Student: How does a binder grip a site where methionines, prolines and exposed backbone lie among charged side chains?

Tutor: It must cover the greasy patches without stranding polar groups away from water. Here the target is a short-chain dehydrogenase from Thermodesulfobacteriota, and the binder is a 92-residue minibinder. However believable they seem, all the structures and binding effects we discuss are computed, not measured.

Student: The target sequence is: MKLENKVVVVTGANGGIGEVLVKALLDKGAAKVYAAARTTAAVAELVQQHGGRVVAVQLDITDPSSVAAAAEQCRDLDLLINNAGVNRCAWFMAPTAMESAREEMEVNYFGTLGMCRAFAPLLASRGGGAIVNVCSIIGLVNLPVNGTYCASKAAGHSLLQGLRAELAARNILVVGVYPGPVDTKMTAGQEMPKTTPDQVAAAIVRGLENGDEDIFPDPMSQGVHLGLEKNPKQVEKEFAAMIPG

The starting binder, our first baseline, is: MTEENFRLYMLMVRLLMKDPKGISKETRKNWAKKIQKAAEEGKLAEVFKEMKDYAEKNWDKLSPFGKKEAKKLIKYYEENKEKLEKLIKKEQ

Structure prediction before any mutation:
């Protein structure tokens, strides 16, 4: 998909990858970006910086009436980018695991599915378009320190595979993005190799322009992808070995 | 990212993540940045050798968990020394 003159909806536009992605889309000639966040105040600076090309949208992806209102407001879209997500950093056996897991599934899986269900008919009615889901490389292999988050992102990966098959006849490109660690507030205090939000945004734009179905934007995600093709059990063991001693 | 570079990458990251007490926060931060830059440039063999040397020089500061991971990293270097030294030369 060429981004010139396209209308894009970006969820979670108020932080991390989302803010940088809005800028990257405009730099590639997008006509308008709907910057969606739980509050319009959270994207006010982004709107101010880009004039009428960025439109704030109040959106809670876990609330069906909020999703329906956003779909009505944004019905002129060509591209949906599902970037909103939460990570509660819970182990499966942590005292908080059930609460964390339910919240992560509600946002990362059910919220994303609800968005796809609301927006895919709009894209189809316009003759096609694209849906991008920002997944995670740890949706393809579990990192136990974030165990319940990984499960929610695995559900999102499975969602994309099925949705890609269902929407192919509607001329809708379905794209998964699988970042490793990204230097954002979500990973603050974690002293590990990290890619920048700018590198992830650039990879998303490039992958969209190339028609890629899967995007591995950074060295970690590229290495894991290659490893999963050759020896998935060994990759599982590598991630298990990262448990602090 | 090649398969060999990913192997080197994971050995280094495991050592950093496994020993949060034996490797200071500031030292982990500095290694993390160095590893990320090297991974982006495809030049991980030299950084791997540097981390092997660091682990050997700082052995007494590592926790038992850090020593276990450091042994794996050092063993991999010694078992693959000729290949890794060739890669280091190519990276320069």
């Amino acid at each position: 998909m060429k981004l010139e003159n396209k209308v894009v909806v970006v969820t979670g536009a108020n932080g991390g990858i989302g803010e940088v992605l809005v800028k990257a889309l405009l730099d590639k000639g997008a006509a308008k970006v709907y910057a969606a966040a739980r509050t319009t105040a959270a994207v006010a600076e982004l709107v101010q910086q880009h004039g009428g090309r960025v439109v704030a949208v109040q959106l809670d992806i876990t609330d069906p009436s909020s999703v329906a209102a956003a779909a009505e407001q944004c019905r002129d879209l060509d591209l949906l980018i599902n970037n909103a997500g939460v990570n509660r950093c819970a182990w499966f056996m942590a005292p908080t695991a059930m609460e964390s897991a339910r919240e992560e599934m509600e946002v990362n899986y059910f919220g994303t599915l609800g968005m796809c269900r609301a927006f895919a008919p709009l894209l189809a009615s316009r003759g096609g378009g694209a849906i991008v889901n920002v997944c995670s490389i740890i949706g393809l292999v579990n990192l136990p320190v974030n165990g319940t988050y990984c499960a929610s992102k695995a559900a999102g990966h499975s969602l994309l595979q099925g949705l890609r098959a269902e929407l192919a006849a509607r001329n809708i490109l379905v794209v998964g993005v699988y970042p490793g660690p990204v230097d954002t507030k979500m990973t603050a205090g974690q002293e590990m190799p990290k890619t920048t939000p700018d590198q992830v945004a650039a990879a998303i734009v490039r992958g969209l322009e190339n028609g890629d179905e899967d995007i591995f934007p950074d060295p970690m995600s590229q290495g894991v992808h290659l490893g999963l093709e050759k020896n998935p059990k060994q990759v599982e063991k590598e991630f298990a070995a990262m448990i602090p001693g | 990212m090649t398969e060999e570079n990913f192997r080197l990458y994971m050995l280094m990251v495991r050592l950093l993540m496994k020993d949060p007490k034996g490797i200071s926060k500031e030292t982990r931060k500095n290694w993390a940045k160095k590893i990320q830059k090297a991974a982006e440039e495809g030049k991980l063999a030299e950084v791997f050798k540097e981390m092997k040397d660091y682990a050997e020089k700082n052995w007494d500061k590592l926790s038992p968990f850090g020593k276990k991971e450091a042994k794996k990293l050092i063993k991999y270097y010694e078992e693959n020394k000729e290949k890794l030294e060739k890669l280091i030369k190519k990276e320069q």

Would the Met1Arg variant outcompete it?

Tutor: No, it is predicted to lose. Met1, at the binder's N-terminus, rests against target Pro219, while arginine finds no lasting partner. A nonpolar side chain probably suits that proline ring better.

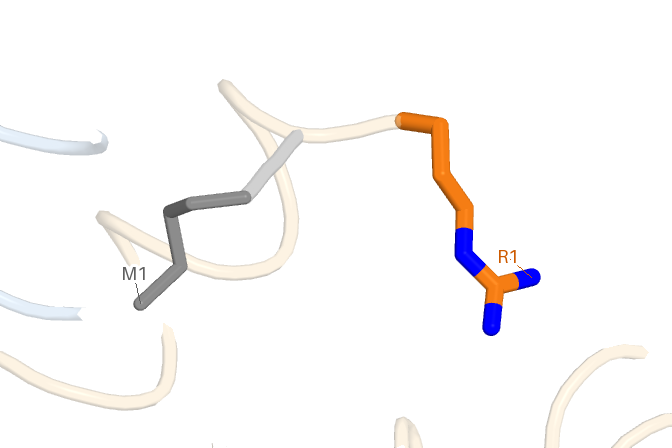
Met1Arg, with the old binder overlaid on the new pose, the old side chain gray and the new orange; target residues, blue in these close-ups, are too distant to appear here. Only one of the repeated predictions is pictured each time, with dashes for its possible hydrogen bonds; the discussion ignores those that don't recur across predictions.

Student: With Ala32Gln, would binding suffer?

Tutor: Yes, predicted binding suffers badly. Ala32, in the binder's second helix, nestles against target Met192 and Pro193. Glutamine keeps both contacts and hydrogen-bonds to the target's Glu191 backbone, but binder Lys29 loses touch with Glu191. The longer side chain may crowd this loop.

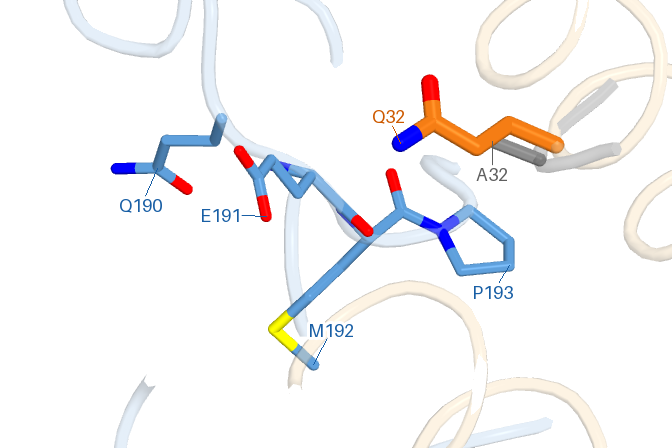
Ala32Gln beside target Gln190, Glu191, Met192 and Pro193.

Student: Suppose we introduce Glu40His. What happens?

Tutor: Modelled binding decreases. Glu40, further along the second helix, hydrogen-bonds to target Gln199 and leans on Pro219. Histidine preserves both and lies against Gln199 too, so the contacts leave the drop unexplained.

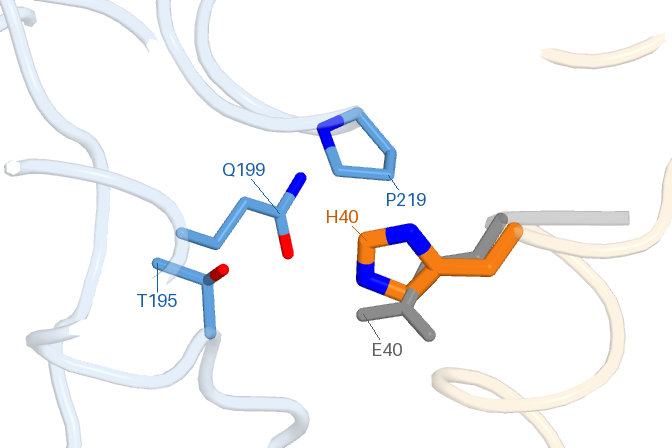
Glu40His with target Thr195, Gln199 and Pro219.

Student: Tell me plainly, does Glu40Asn help or harm?

Tutor: Neither, by prediction. Asparagine keeps the hydrogen bond to target Gln199 and gives up Pro219. That suggests the negative charge is dispensable here. The baseline keeps Glu40.

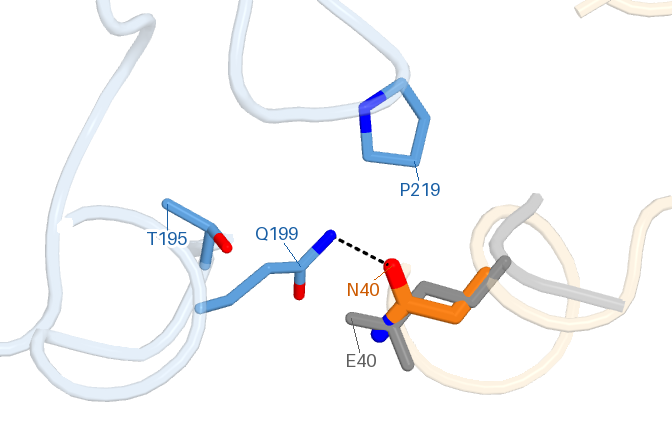
Glu40Asn with target Thr195, Gln199 and Pro219.

Student: Would Ala32Phe beat the baseline?

Tutor: No, it is expected to fall behind. The ring touches target Glu191 as well as alanine's partners, Met192 and Pro193. Binder Arg28 gains a salt bridge to Glu191, but Lys25 and Lys29 both let go of it. Bulk again seems to disturb the fit.

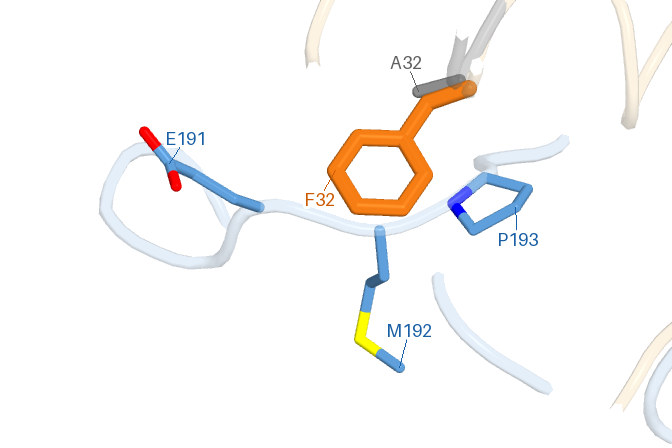
Ala32Phe against target Glu191, Met192 and Pro193.

Student: Would Lys29Asn weaken binding?

Tutor: No, it should hold steady in the model. Either side chain at this second-helix position touches target Glu191. Binder Arg28 now forms a salt bridge there, perhaps compensating for the lost charge, while binder Met17 and Glu40 each shed a contact. Lys29 stays.

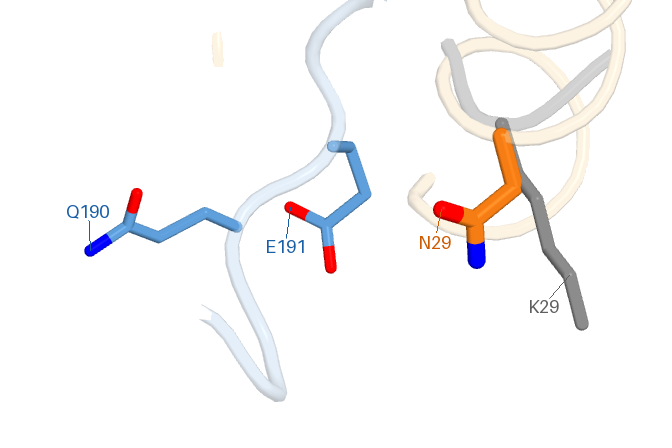
Lys29Asn near target Gln190 and Glu191.

Student: What happens if we introduce Glu3His?

Tutor: Predicted binding stays put. Glu3, early in the binder's first helix, trades its salt bridge with target Lys230 for histidine's contacts with Leu226 and Lys230. The bridge appears replaceable, but the baseline is unchanged.

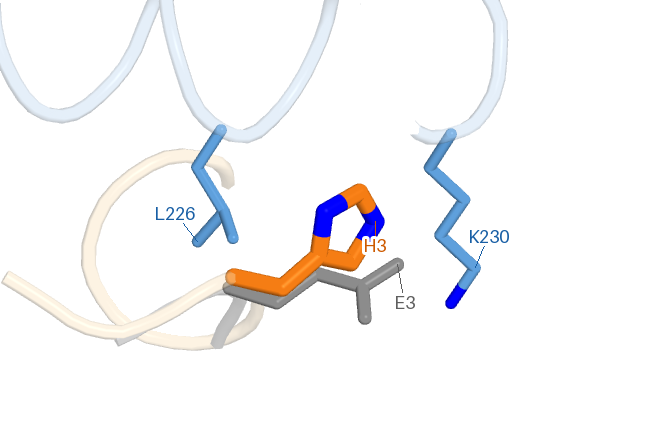
Glu3His with target Leu226 and Lys230.

Student: Does Arg28Tyr help or harm?

Tutor: It harms, according to the prediction. Both side chains only graze target Glu191 from the second helix, so local contacts explain little. Losing a positive charge near that glutamate may matter, as may the loss of binder Lys18's backbone hydrogen bond with target Gly245.

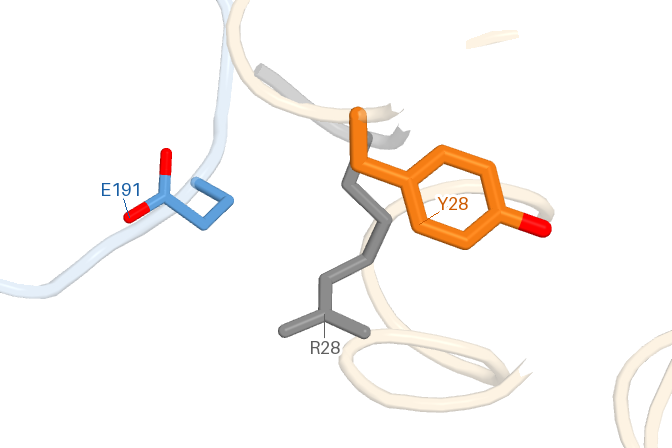
Arg28Tyr near target Glu191.

Student: Would Leu16Ile outcompete the baseline?

Tutor: Probably not; they look evenly matched in the model. Leu16, in the first helix, has no persistent target contact, and isoleucine merely brushes target Glu191. Such a similar side chain seems to change little, and Leu16 stays.

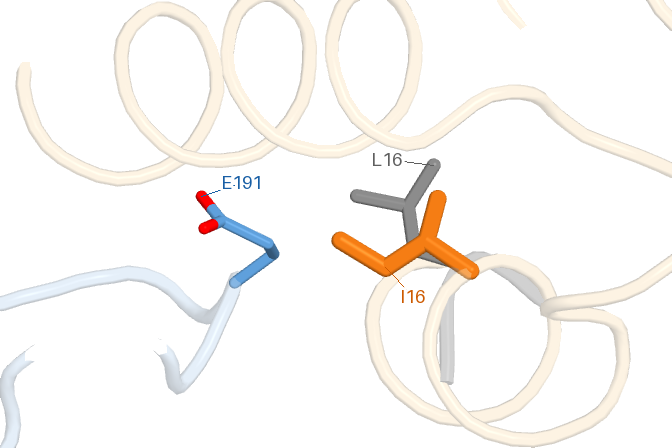
Leu16Ile near target Glu191.

Student: With Glu40Phe, would binding suffer?

Tutor: Yes, it is predicted to. The ring spreads over target Thr195, Gln199, Asp218 and Pro219, but cannot make glutamate's hydrogen bond. Binder Arg14 also loses its salt bridge to target Glu238. Since histidine keeps the hydrogen bond and still loses, rigid rings may simply fit this polar spot poorly.

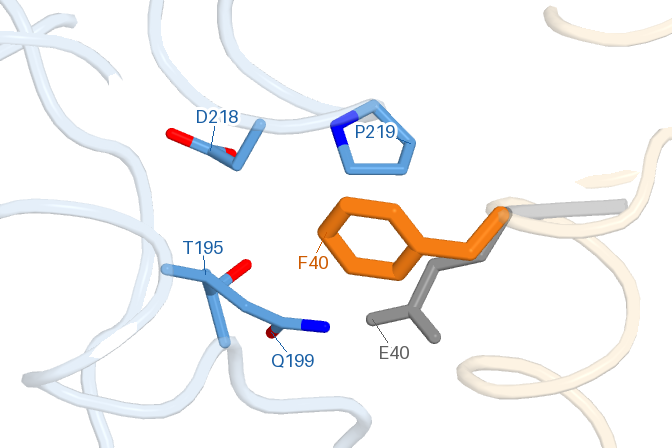
Glu40Phe among target Thr195, Gln199, Asp218 and Pro219.

Student: Suppose we introduce Lys18Val. What happens?

Tutor: Computed binding increases. Lys18, at the end of the first helix, hydrogen-bonds to the backbone of target Ile243. Valine gives that up, keeps the backbone-to-backbone bond with Gly245, and settles against target Met242, which binder Arg14 now touches too. Compact hydrophobic contact is apparently worth more than the lost bond. This variant becomes the baseline.

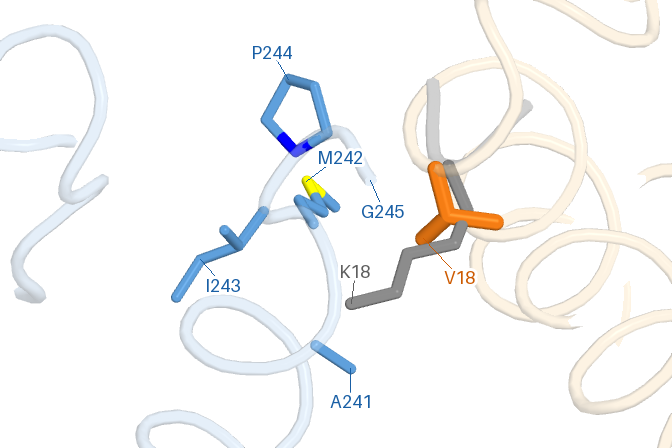
Lys18Val beside target Ala241, Met242, Ile243, Pro244 and Gly245.

Student: Then does Val18Met help or harm?

Tutor: It harms predicted binding. Methionine touches target Met242 and Ile243, but valine's backbone bond with Gly245 disappears. Binder Met10 also leaves target Glu238, Phe239 and Met242 for Met220. Being hydrophobic seems insufficient without a compact shape, so Val18 stays.

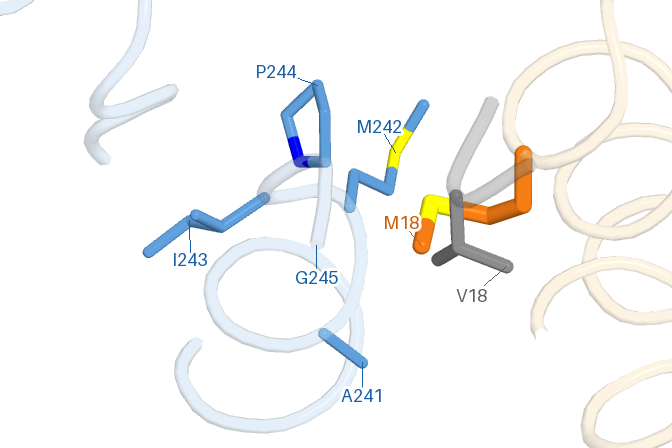
Val18Met beside target Ala241, Met242, Ile243, Pro244 and Gly245.

Student: Would Glu69Ala outdo the baseline?

Tutor: Probably not; the prediction is roughly a tie. Glu69, in the fourth helix, only skims target Ala241, and alanine makes no stable contact. Binder Arg14 loses its salt bridge to target Glu238 without evident cost. Glu69 looks peripheral and remains in the baseline.

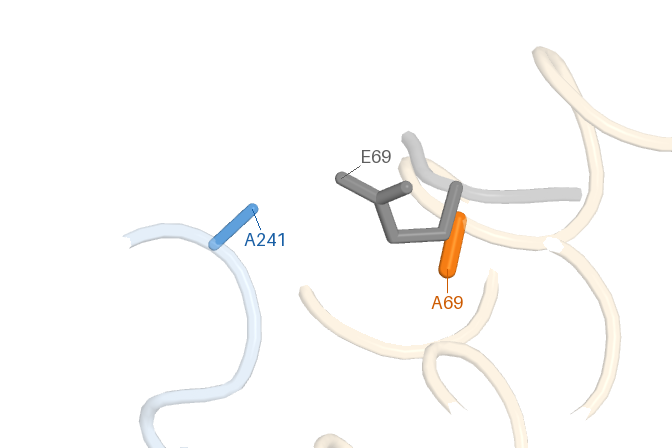
Glu69Ala near target Ala241.

Student: With Tyr9Leu, would binding suffer?

Tutor: No, modelled binding actually improves. Tyr9, in the first helix, touches target Pro193 and Met220. Leucine keeps only Met220, but binder Met10 now joins it there, and binder Met1 reaches target Gln222. The smaller aliphatic side chain may let the helix seat more snugly. The baseline now carries Leu9 and Val18.

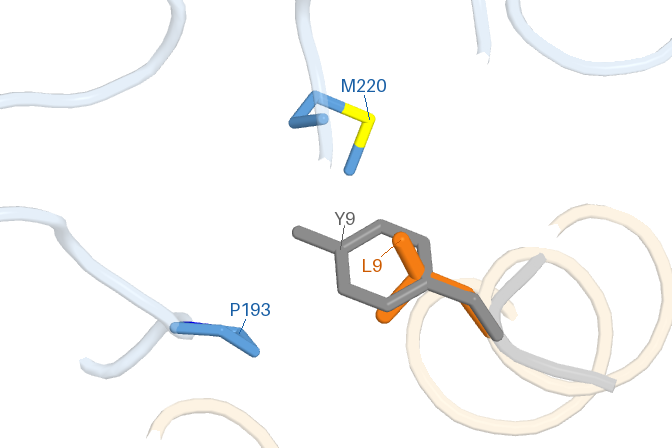
Tyr9Leu with target Pro193 and Met220.

Student: What happens if we introduce Ala32Trp?

Tutor: Predicted binding falls sharply. Tryptophan retains alanine's contacts with target Met192 and Pro193 and hydrogen-bonds to the Glu191 backbone. Binder Arg28 gains a salt bridge to Glu191, but Lys25 and Lys29 lose their contacts there. All three larger residues do worse than alanine, which suggests limited room, though size alone cannot explain why glutamine costs more than phenylalanine.

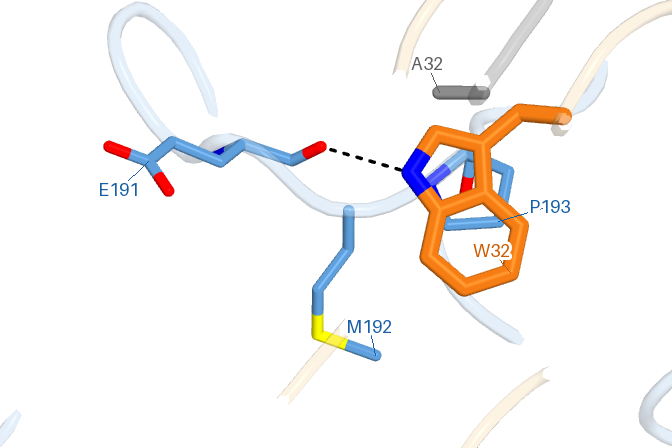
Ala32Trp against target Glu191, Met192 and Pro193.

Student: Which design comes out best?

Tutor: The one combining Lys18Val and Tyr9Leu, which is predicted to bind better than the start, with a confidently modelled interface. Its sequence is: MTEENFRLLMLMVRLLMVDPKGISKETRKNWAKKIQKAAEEGKLAEVFKEMKDYAEKNWDKLSPFGKKEAKKLIKYYEENKEKLEKLIKKEQ

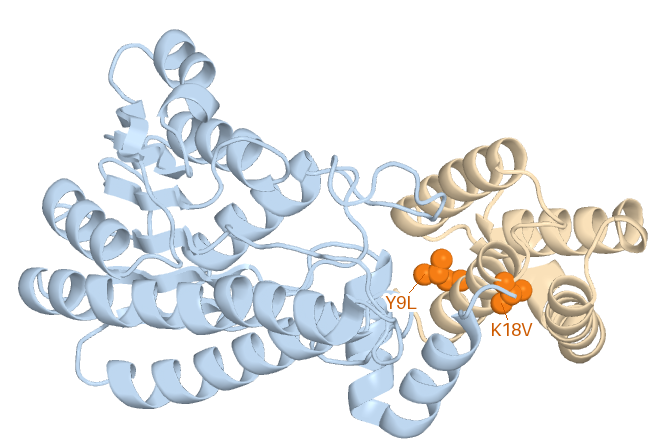
The final complex, with the target pale blue, the binder pale orange, and the replaced side chains Leu9 and Val18 as orange spheres.

Student: So what does this target want from a binder?

Tutor: The predictions favor a largely nonpolar face on the binder's first helix, with leucine at 9 against target Met220 and compact valine at 18 against target Met242, its backbone bonded to Gly245. Binder Phe6, Met10, Val13 and Met17 complete that face, though none is varied here. Just before that helix, methionine is favored over arginine at 1, beside target Pro219.

On the second helix, they favor tiny alanine at 32 against target Met192 and Pro193, flanked by Ile35 and Gln36. Position 40 suits glutamate or asparagine, hydrogen-bonding to target Gln199, and arginine is preferred to tyrosine at 28. Binder positions 3, 16, 29 and 69 each tolerate the one replacement tried.

The things to avoid are bulk at 32, rings at 40 and long side chains at 18. At this site, an extra contact or hydrogen bond is no guarantee of better predicted binding, and a smaller side chain that fits can be worth more.